# Mutating a nanobody against a DMP19 domain protein

The target was the DNA mimic protein DMP19 C-terminal domain-containing protein from Desulfobacterales.

Target sequence: MSDDINELLDETFDFCIEQLEEAGDDVFRLSTPIQTVLTVYNAQGIIDNGGFQYFFENDFPQTPPYSFFSDAYRRIGAECAADNIDKAARLFGFENPHLDMEKRQRFLDEISEDEANEDSLFHRLGDEICGDDSVFEKLADYIKQNIQYFRKNNN

Starting nanobody, numbered sequentially rather than by an antibody scheme: QVQLVESGGGSVQPGGSLRLSCVVSGYTFKHYVIGWFRQVPGKGLEWVSGIRTVNGKAYYADSVKGRFTISQDNAKNTVYLQMNSLKPEDTAMYYCAASLNVLWPGGFYQYWGKGTQVTVSS

A model of the two together, with the target as the first chain:
């Protein structure tokens, strides 16, 4: 991934973090493009470091459903990553896994201890997007197409 | 690959001060929340303070506000916890931790140091 893309992503993410802090750390008060950058950049960074194990261990502010993340990936054109997030979320086998950290952690502990077929699919779904530079390239394109949202007005 | 090393713990009298350091190494993701946690033997972990490394925005538990200050030196990849007006109830093992979830400073922390002991003797 080029240095120009990395610089654009880093500068844009830093701006989006400033906007988040000015909004009282409430991501839902932000415009959709700012939400998209914050969500995809942070989620992809987590996945790149520890796959879906790390991603699904997290609780996120305001406890959004996992479709919040998959929708953000779809907005940048990362359809395969979005589909894999949705598929993995369904593998938990209970309603609203985003709201029940204890049940999520039990599932994740079982996957890491007992490599049953379901565990293998969960792992593979994450591996398909772990380290996938195409996500960051698509995010950079999205930023360029929506650049007005990532700069202060009249400046 | 991410490693955190605490230092600066020790023994001090009530009312005294200590400065903890946390040296962070690793470069897979540039943006972290670095947090300090503490644990009294037989009790659970208590979040004490956190900092977003991108801009130095600091967060504190109510129990330490006004007495503790978290700060950073990005050139040294180091986070500090300045602890003033120490009380016997501040006695604990203090851990530095890093979270990849920069959207929520109170979120999950993936990387942990081994801890440094702080003892405030009466």
């Amino acid at each position: 991934m080029s240095d120009d893309i990395n610089e654009l992503l880093d500068e844009t993410f830093d701006f989006c973090i400033e906007q988040l802090e000015e909004a009282g750390d409430d991501v839902f008060r932000l415009s959709t493009p700012i939400q998209t950058v914050l969500t995809v950049y942070n989620a992809q960074g987590i996945i790149d470091n520890g796959g879906f194990q790390y991603f699904f261990e997290n609780d996120f502010p305001q406890t959004p459903p996992y479709s919040f993340f998959s929708d953000a990936y779809r907005r940048i054109g990362a359809e395969c990553a979005a589909d894999n997030i949705d598929k993995a979320a369904r593998l938990f086998g209970f309603e609203n896994p985003h709201l029940d950290m204890e049940k999520r952690q039990r599932f994740l502990d079982e996957i890491s201890e007992d490599e049953a077929n379901e565990d293998s699919l969960f792992h593979r779904l994450g591996d398909e997007i772990c380290g996938d530079d195409s996500v960051f390239e698509k995010l950079a394109d999205y930023i360029k197409q929506n650049i007005q949202y990532f700069r202060k007005n009249n400046n | 690959q991410v490693q955190l090393v605490e230092s600066g713990g020790g023994s001090v009298q009530p009312g005294g001060s200590l400065r903890l350091s946390c040296v962070v190494s690793g470069y897979t993701f540039k943006h972290y929340v670095i947090g300090w946690f503490r644990q009294v033997p037989g009790k659970g972990l208590e979040w004490v303070s956190g900092i977003r490394t991108v801009n130095g925005k600091a967060y504190y538990a109510d129990s330490v506000k006004g007495r503790f200050t978290i700060s950073q030196d990005n050139a040294k990849n180091t986070v500090y916890l300045q602890m003033n007006s120490l009380k016997p109830e501040d006695t604990a093992m203090y851990y530095c931790a890093a979270s990849l979830n920069v959207l929520w400073p109170g979120g999950f922390y993936q990387y942990w140091g081994k801890g440094t002991q702080v003892t405030v003797s009466s």

All structures and outcomes here were predicted by a computer model, and none was tested experimentally.

## Round 1: Y59→N, F108→N, Q110→F, Y111→H

The predicted verdict on Y59→N, F108→N, Q110→F and Y111→H was strongly detrimental. In the binder's CDR3 loop, N108 hydrogen-bonded to the target's E57 backbone, F110 met E57 and N58, and H111 bonded to Y54. In CDR2, however, the shorter N59 lost tyrosine's hydrogen bond to target D25, possibly outweighing those gains. The starting nanobody remained the working design.

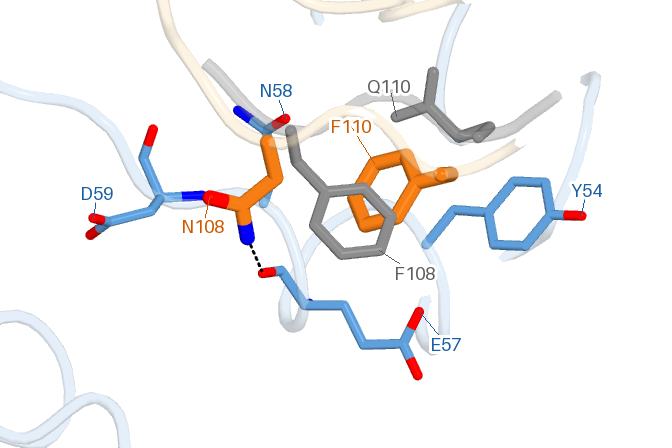
F108→N and Q110→F near target Y54, E57 and N58, with old side chains gray, new ones orange and target residues blue. Each close-up shows one of several predicted models, with close polar atoms joined by dashes; only those that persist from model to model count as bonds in the text.

## Round 2: F108→E, Q110→D

With F108→E and Q110→D, predicted engagement waned sharply. Binder D110 gained a hydrogen bond to target Y54, but E108 only grazed E57 and N58, where phenylalanine had rested. Binder Y59 also lost its bond to target D25. Two added negative charges probably suited this acidic surface poorly.

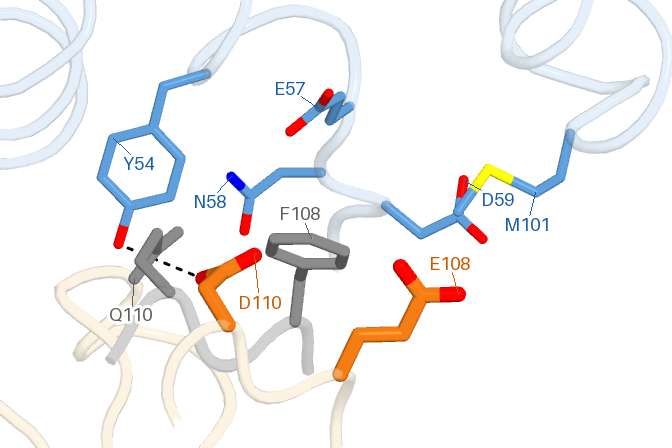
F108→E and Q110→D beside target Y54, E57 and N58.

## Round 3: L100→V, Y111→F

Modelled binding after L100→V and Y111→F was much weaker. Binder L100 had spanned target I46, N49 and Y54, whereas the shorter valine no longer reached Y54. Binder F111 settled against that ring, but apparently did not compensate.

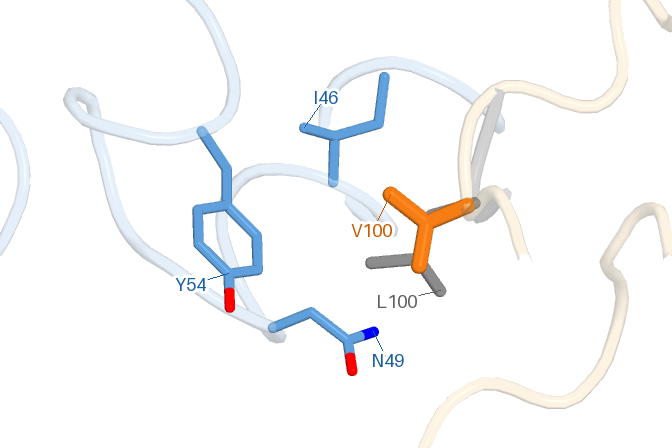
L100→V with target I46, N49 and Y54.

## Round 4: F29→L, W104→N

With F29→L and W104→N in place, the binder was predicted to outperform the working design. Its W104 had covered target D59, F60 and P61. Asparagine kept the P61 contact and hydrogen-bonded to the D59 backbone, while nearby binder N101 gained a bond to target N42. In CDR1, L29 left target G45 and only brushed N49. The new polar contacts may have repaid the lost aromatic surface. Both mutations were carried forward.

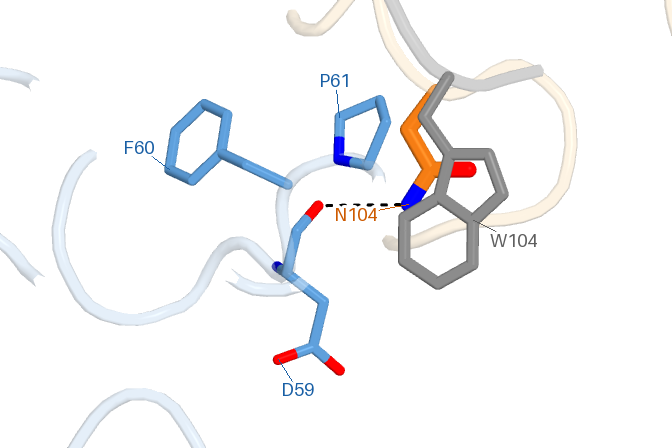
W104→N beside target D59, F60 and P61.

## Round 5: L29→Y, V54→H, N104→R, F108→Y

L29→Y, V54→H, N104→R and F108→Y yielded a binder expected to grip far less firmly. Its Y29 reached target G45, D48 and F136, and H54 met D14 and I17. But R104 gave up the bond to the target's D59 backbone, and Y108 retained only N58. Binder K57 and Y59 also let go of target E21 and D25, so the added contacts seemingly displaced more useful ones.

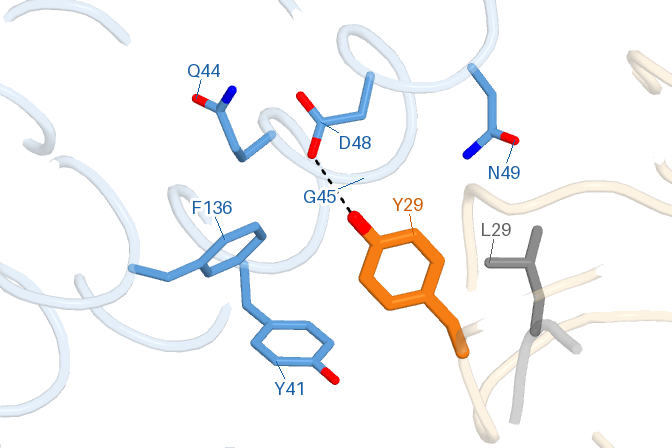
L29→Y among target G45, D48, N49 and F136.

## Round 6: Y59→K, F108→Y

Y59→K and F108→Y amounted to a predicted setback. Binder K59 formed a salt bridge with target D25, and Y108 hydrogen-bonded to target E57. Both looked reasonable, but binder Y59 had offered D25 close packing as well as a hydrogen bond, which a flexible lysine may not have replaced.

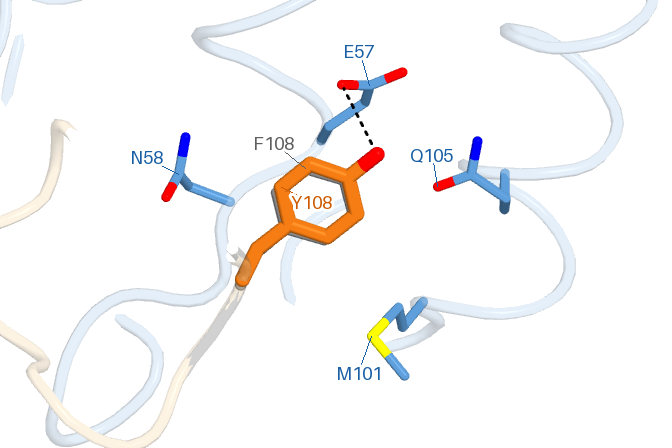
F108→Y near target E57, N58 and M101.

## Round 7: V54→N, L100→F, L103→V, F108→L

The model judged V54→N, L100→F, L103→V and F108→L highly detrimental. Binder N54 gained a hydrogen bond to target D14. Meanwhile F100 lost target Y54, V103 exchanged target L38 for L20, and L108 lost target N58. Binder Y59 again detached from D25, leaving several possible culprits.

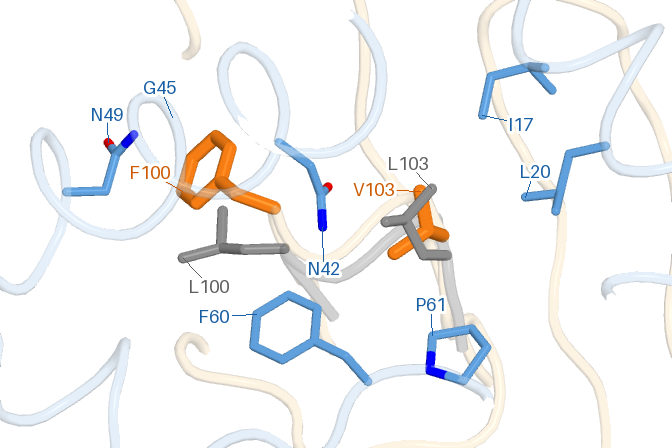
L103→V and L100→F with target L20, N42, N49 and P61.

## Round 8: G106→E, F108→I

With G106→E and F108→I, computed engagement intensified. The contacts did not readily explain why. Like the glycine before it, binder E106 made no lasting contact, and I108 merely skimmed target E57 and N58. Elsewhere, binder V54 settled against target D14 and L103 left target P61. Both mutations joined the working design.

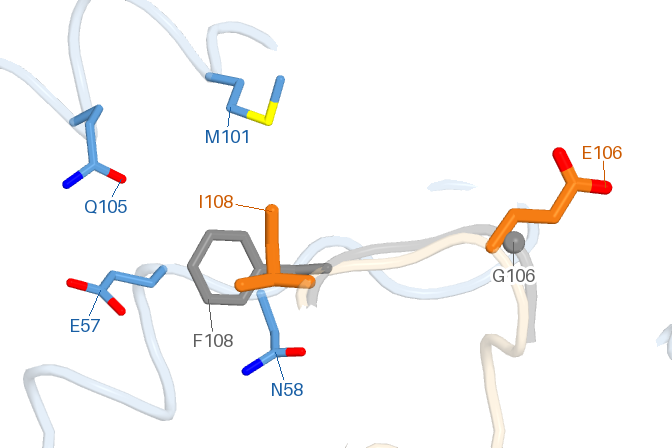
F108→I and G106→E with target E57, N58 and M101.

## Round 9: L29→Q, V54→H, K57→R, L100→Y

Predicted binding after L29→Q, V54→H, K57→R and L100→Y was stronger. Where binder L29 had lacked a stable partner, glutamine lay against target G45 and hydrogen-bonded to N49. Binder T28 also bonded to N49, suggesting that this target amide suited polar neighbours.

Binder H54 touched target I17 where valine had touched D14, R57 kept lysine's contact with target E21, and Y100 held target N49 but lost Y54. Binder R52 gained target I17, and L103 recovered P61. All four mutations were kept.

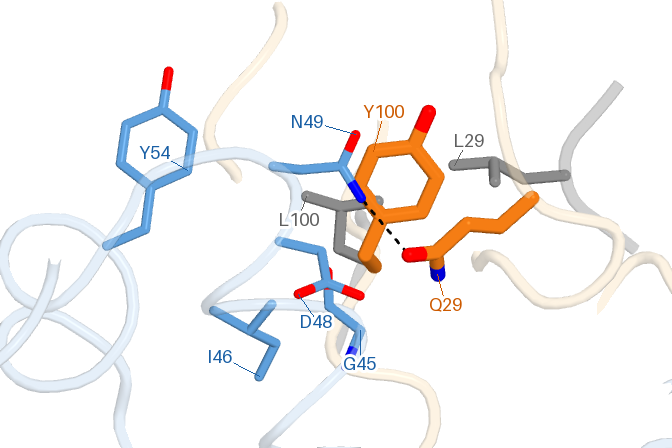
L100→Y and L29→Q around target G45, N49 and Y54.

## Round 10: T28→N, Y100→I, N101→Y, I108→V

Carrying T28→N, Y100→I, N101→Y and I108→V, the binder underperformed the working design in the prediction. Its N101 had hydrogen-bonded to target N42, N58 and the D59 backbone, a network that tyrosine traded for a bond to the Y54 backbone. Binder N28 lost target N49, and V108 loosened from target M101. Wider contact by I100, across target I46, N49 and Y54, was apparently not enough.

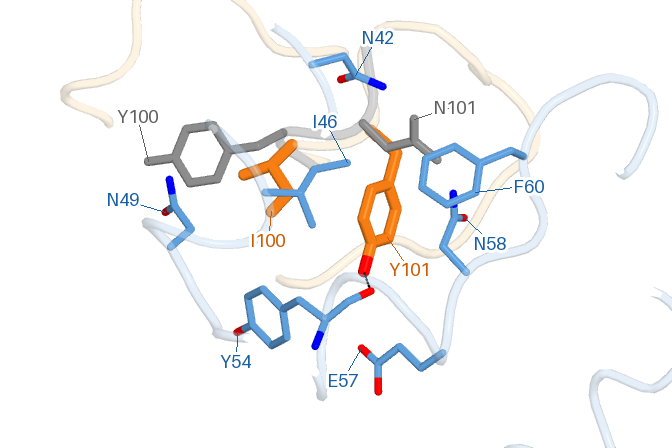
N101→Y and Y100→I among target N42, I46, Y54 and N58.

## Round 11: R52→S, I108→N

R52→S and I108→N gave a much looser modelled grip. Binder R52 had leaned on target I17 and formed salt bridges with E21 and D25. Small, neutral serine did neither, and binder Y59 lost D25 too, although R57 picked up a bridge to it. Binder N108 left target M101, but the missing arginine seemed the likelier cause.

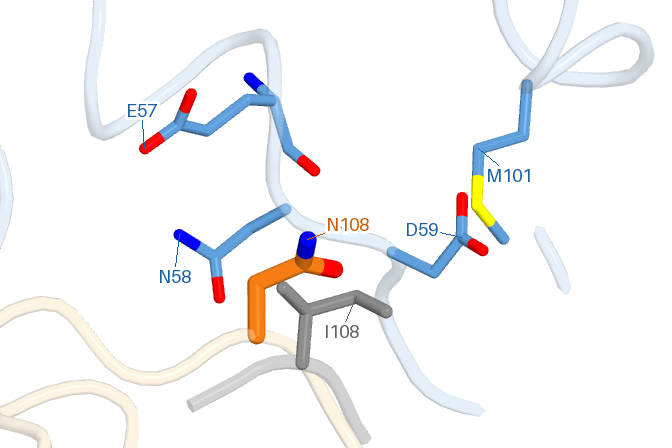
I108→N near target E57, N58 and M101.

## Round 12: Q29→M, S99→W

Q29→M and S99→W were a computed step backward. Binder M29 still touched target G45 but lacked the amide that had bonded to N49. Where serine had hardly reached, W99 bonded to target N58 and lay against Y54. Binder Y111 lost Y54, so the tryptophan may partly have displaced an existing contact.

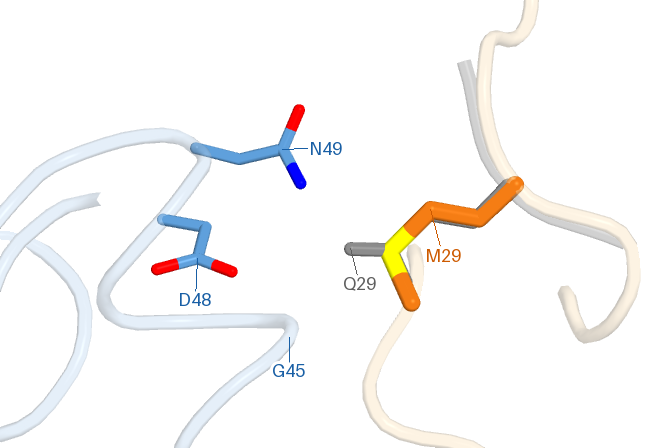
Q29→M beside target G45, D48 and N49.

## Round 13: N101→I, Y111→W

For N101→I and Y111→W, the predicted effect was severely detrimental. Binder I101 touched target F60 and P61, but its hydrocarbon side chain could not reproduce asparagine's hydrogen bonds, a plausible source of the drop. W111 simply preserved the contact with target Y54. Farther away, CDR1 lost polar links to target D14 and N49.

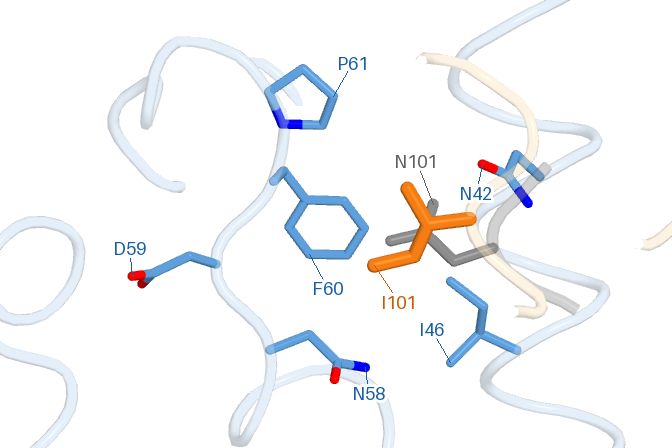
N101→I with target N42, N58, F60 and P61.

## Round 14: Y100→R, L103→R

Predicted engagement fell steeply with Y100→R and L103→R. Binder Y100 had rested on target N49, and L103 against L38, N42 and P61. The variant could not be placed reliably, so its contacts were unknown. Putting a charge into leucine's largely nonpolar niche may have been costly, even on an acidic target.

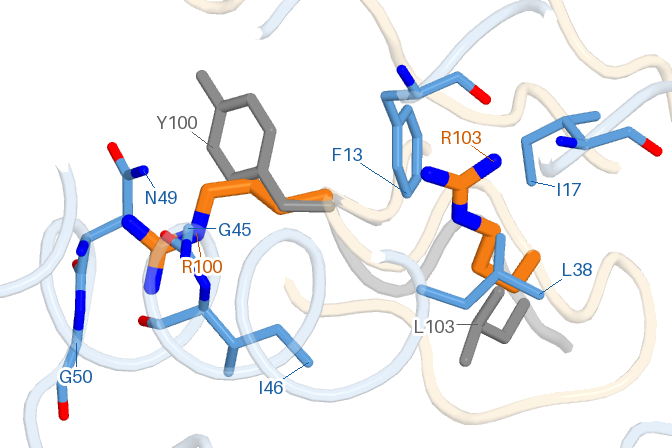
L103→R and Y100→R overlaid on the working design's pose, near target L38, I46 and N49.

## Round 15: R57→S, I108→S

Expected binding after R57→S and I108→S was about the same. Binder S57 hydrogen-bonded to target E21, which arginine had lain against, and S108 exchanged contact with target M101 for a bond to the E57 backbone. Neither position seemed to require bulk, but the working design stayed unchanged.

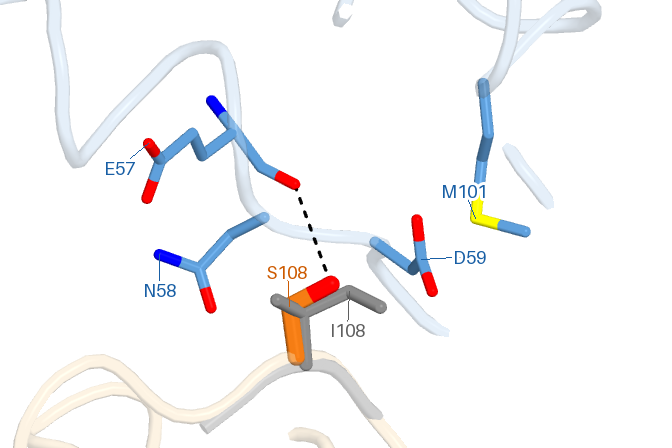
I108→S beside target E57, N58 and M101.

## Round 16: N101→L, N104→Q

With N101→L and N104→Q, the binder was predicted to fall far behind the working design. Its L101 still touched target I46, N58 and F60, and Q104 still touched P61, but both positions lost their hydrogen bonds. Binder T28 and Q29 also released target N49. Filling the space was apparently no substitute for well-placed amides.

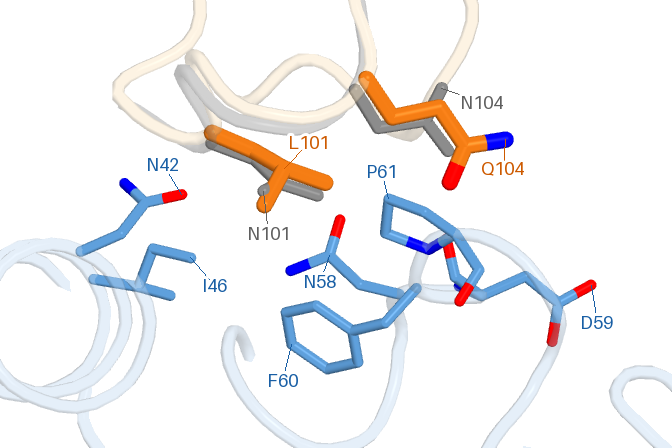
N101→L and N104→Q among target N42, N58, D59 and P61.

## Round 17: Y59→A, L103→Y

Y59→A and L103→Y produced a far weaker predicted hold. Alanine removed the binder's ring and hydroxyl from target D25. Binder Y103 spread onto target L20, V27 and F60 but lost L38, and Y111 slipped off target Y54. Either mutation could have been responsible.

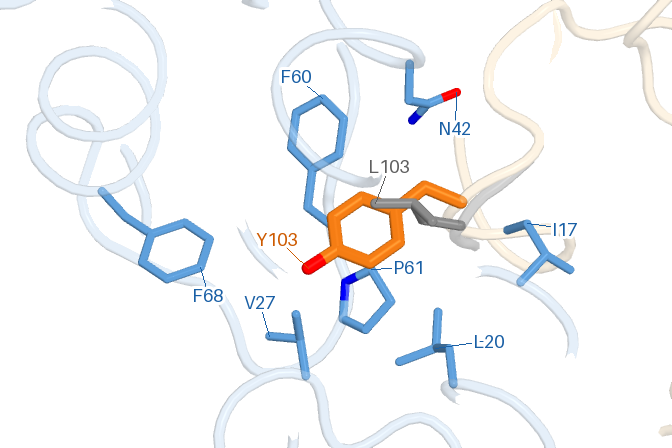
L103→Y with target L20, V27, N42 and F60.

## Round 18: Q29→T, L103→Y

Q29→T and L103→Y added up to a large predicted setback. The binder's shorter T29 lost target G45 and N49, and T28 lost N49 too. Y103 again swapped target L38 for a broader patch, hinting that the ring sat poorly here despite touching more.

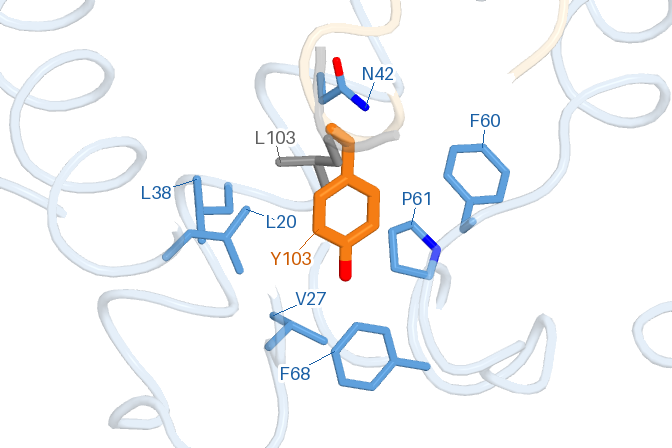
L103→Y among target L20, V27, L38 and F60.

## The final design

The best design came from round 9 and was predicted to bind far better than the start. It carried F29→Q (by way of leucine), V54→H, K57→R, L100→Y, W104→N, G106→E and F108→I, and its interface was modelled with confidence.

Final sequence: QVQLVESGGGSVQPGGSLRLSCVVSGYTQKHYVIGWFRQVPGKGLEWVSGIRTHNGRAYYADSVKGRFTISQDNAKNTVYLQMNSLKPEDTAMYYCAASYNVLNPEGIYQYWGKGTQVTVSS

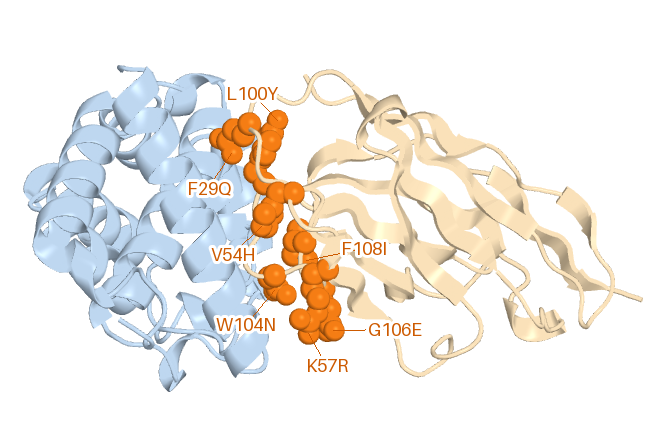
The final complex, with the target pale blue, the binder pale orange and side chains that differ from the start as orange spheres.

## What this target wants from a binder

No mutation was tried alone, so these preferences are inferences. In the binder's CDR3, the predictions favored asparagine at 101, bonding to target N42, N58 and the D59 backbone, and leucine at 103, against target L38 and P61. Every variant replacing either fared worse. They also favored a compact asparagine at 104, bonding to the same backbone.

In CDR2, they favored the positive charge of R52 at target E21 and D25, with Y59 also holding D25. Every variant that lost this tyrosine's hydrogen bond fell behind. In CDR1, they favored polar T28 and Q29 as partners for target N49, which binder Y100 also touched. Binder positions 57 and 108 tolerated serine together, though other changes at 108 followed no simple rule.

The predictions argued against acidic side chains at binder 108 and 110 together, arginines at 100 and 103 together, and larger residues that gained contact at the expense of established hydrogen bonds.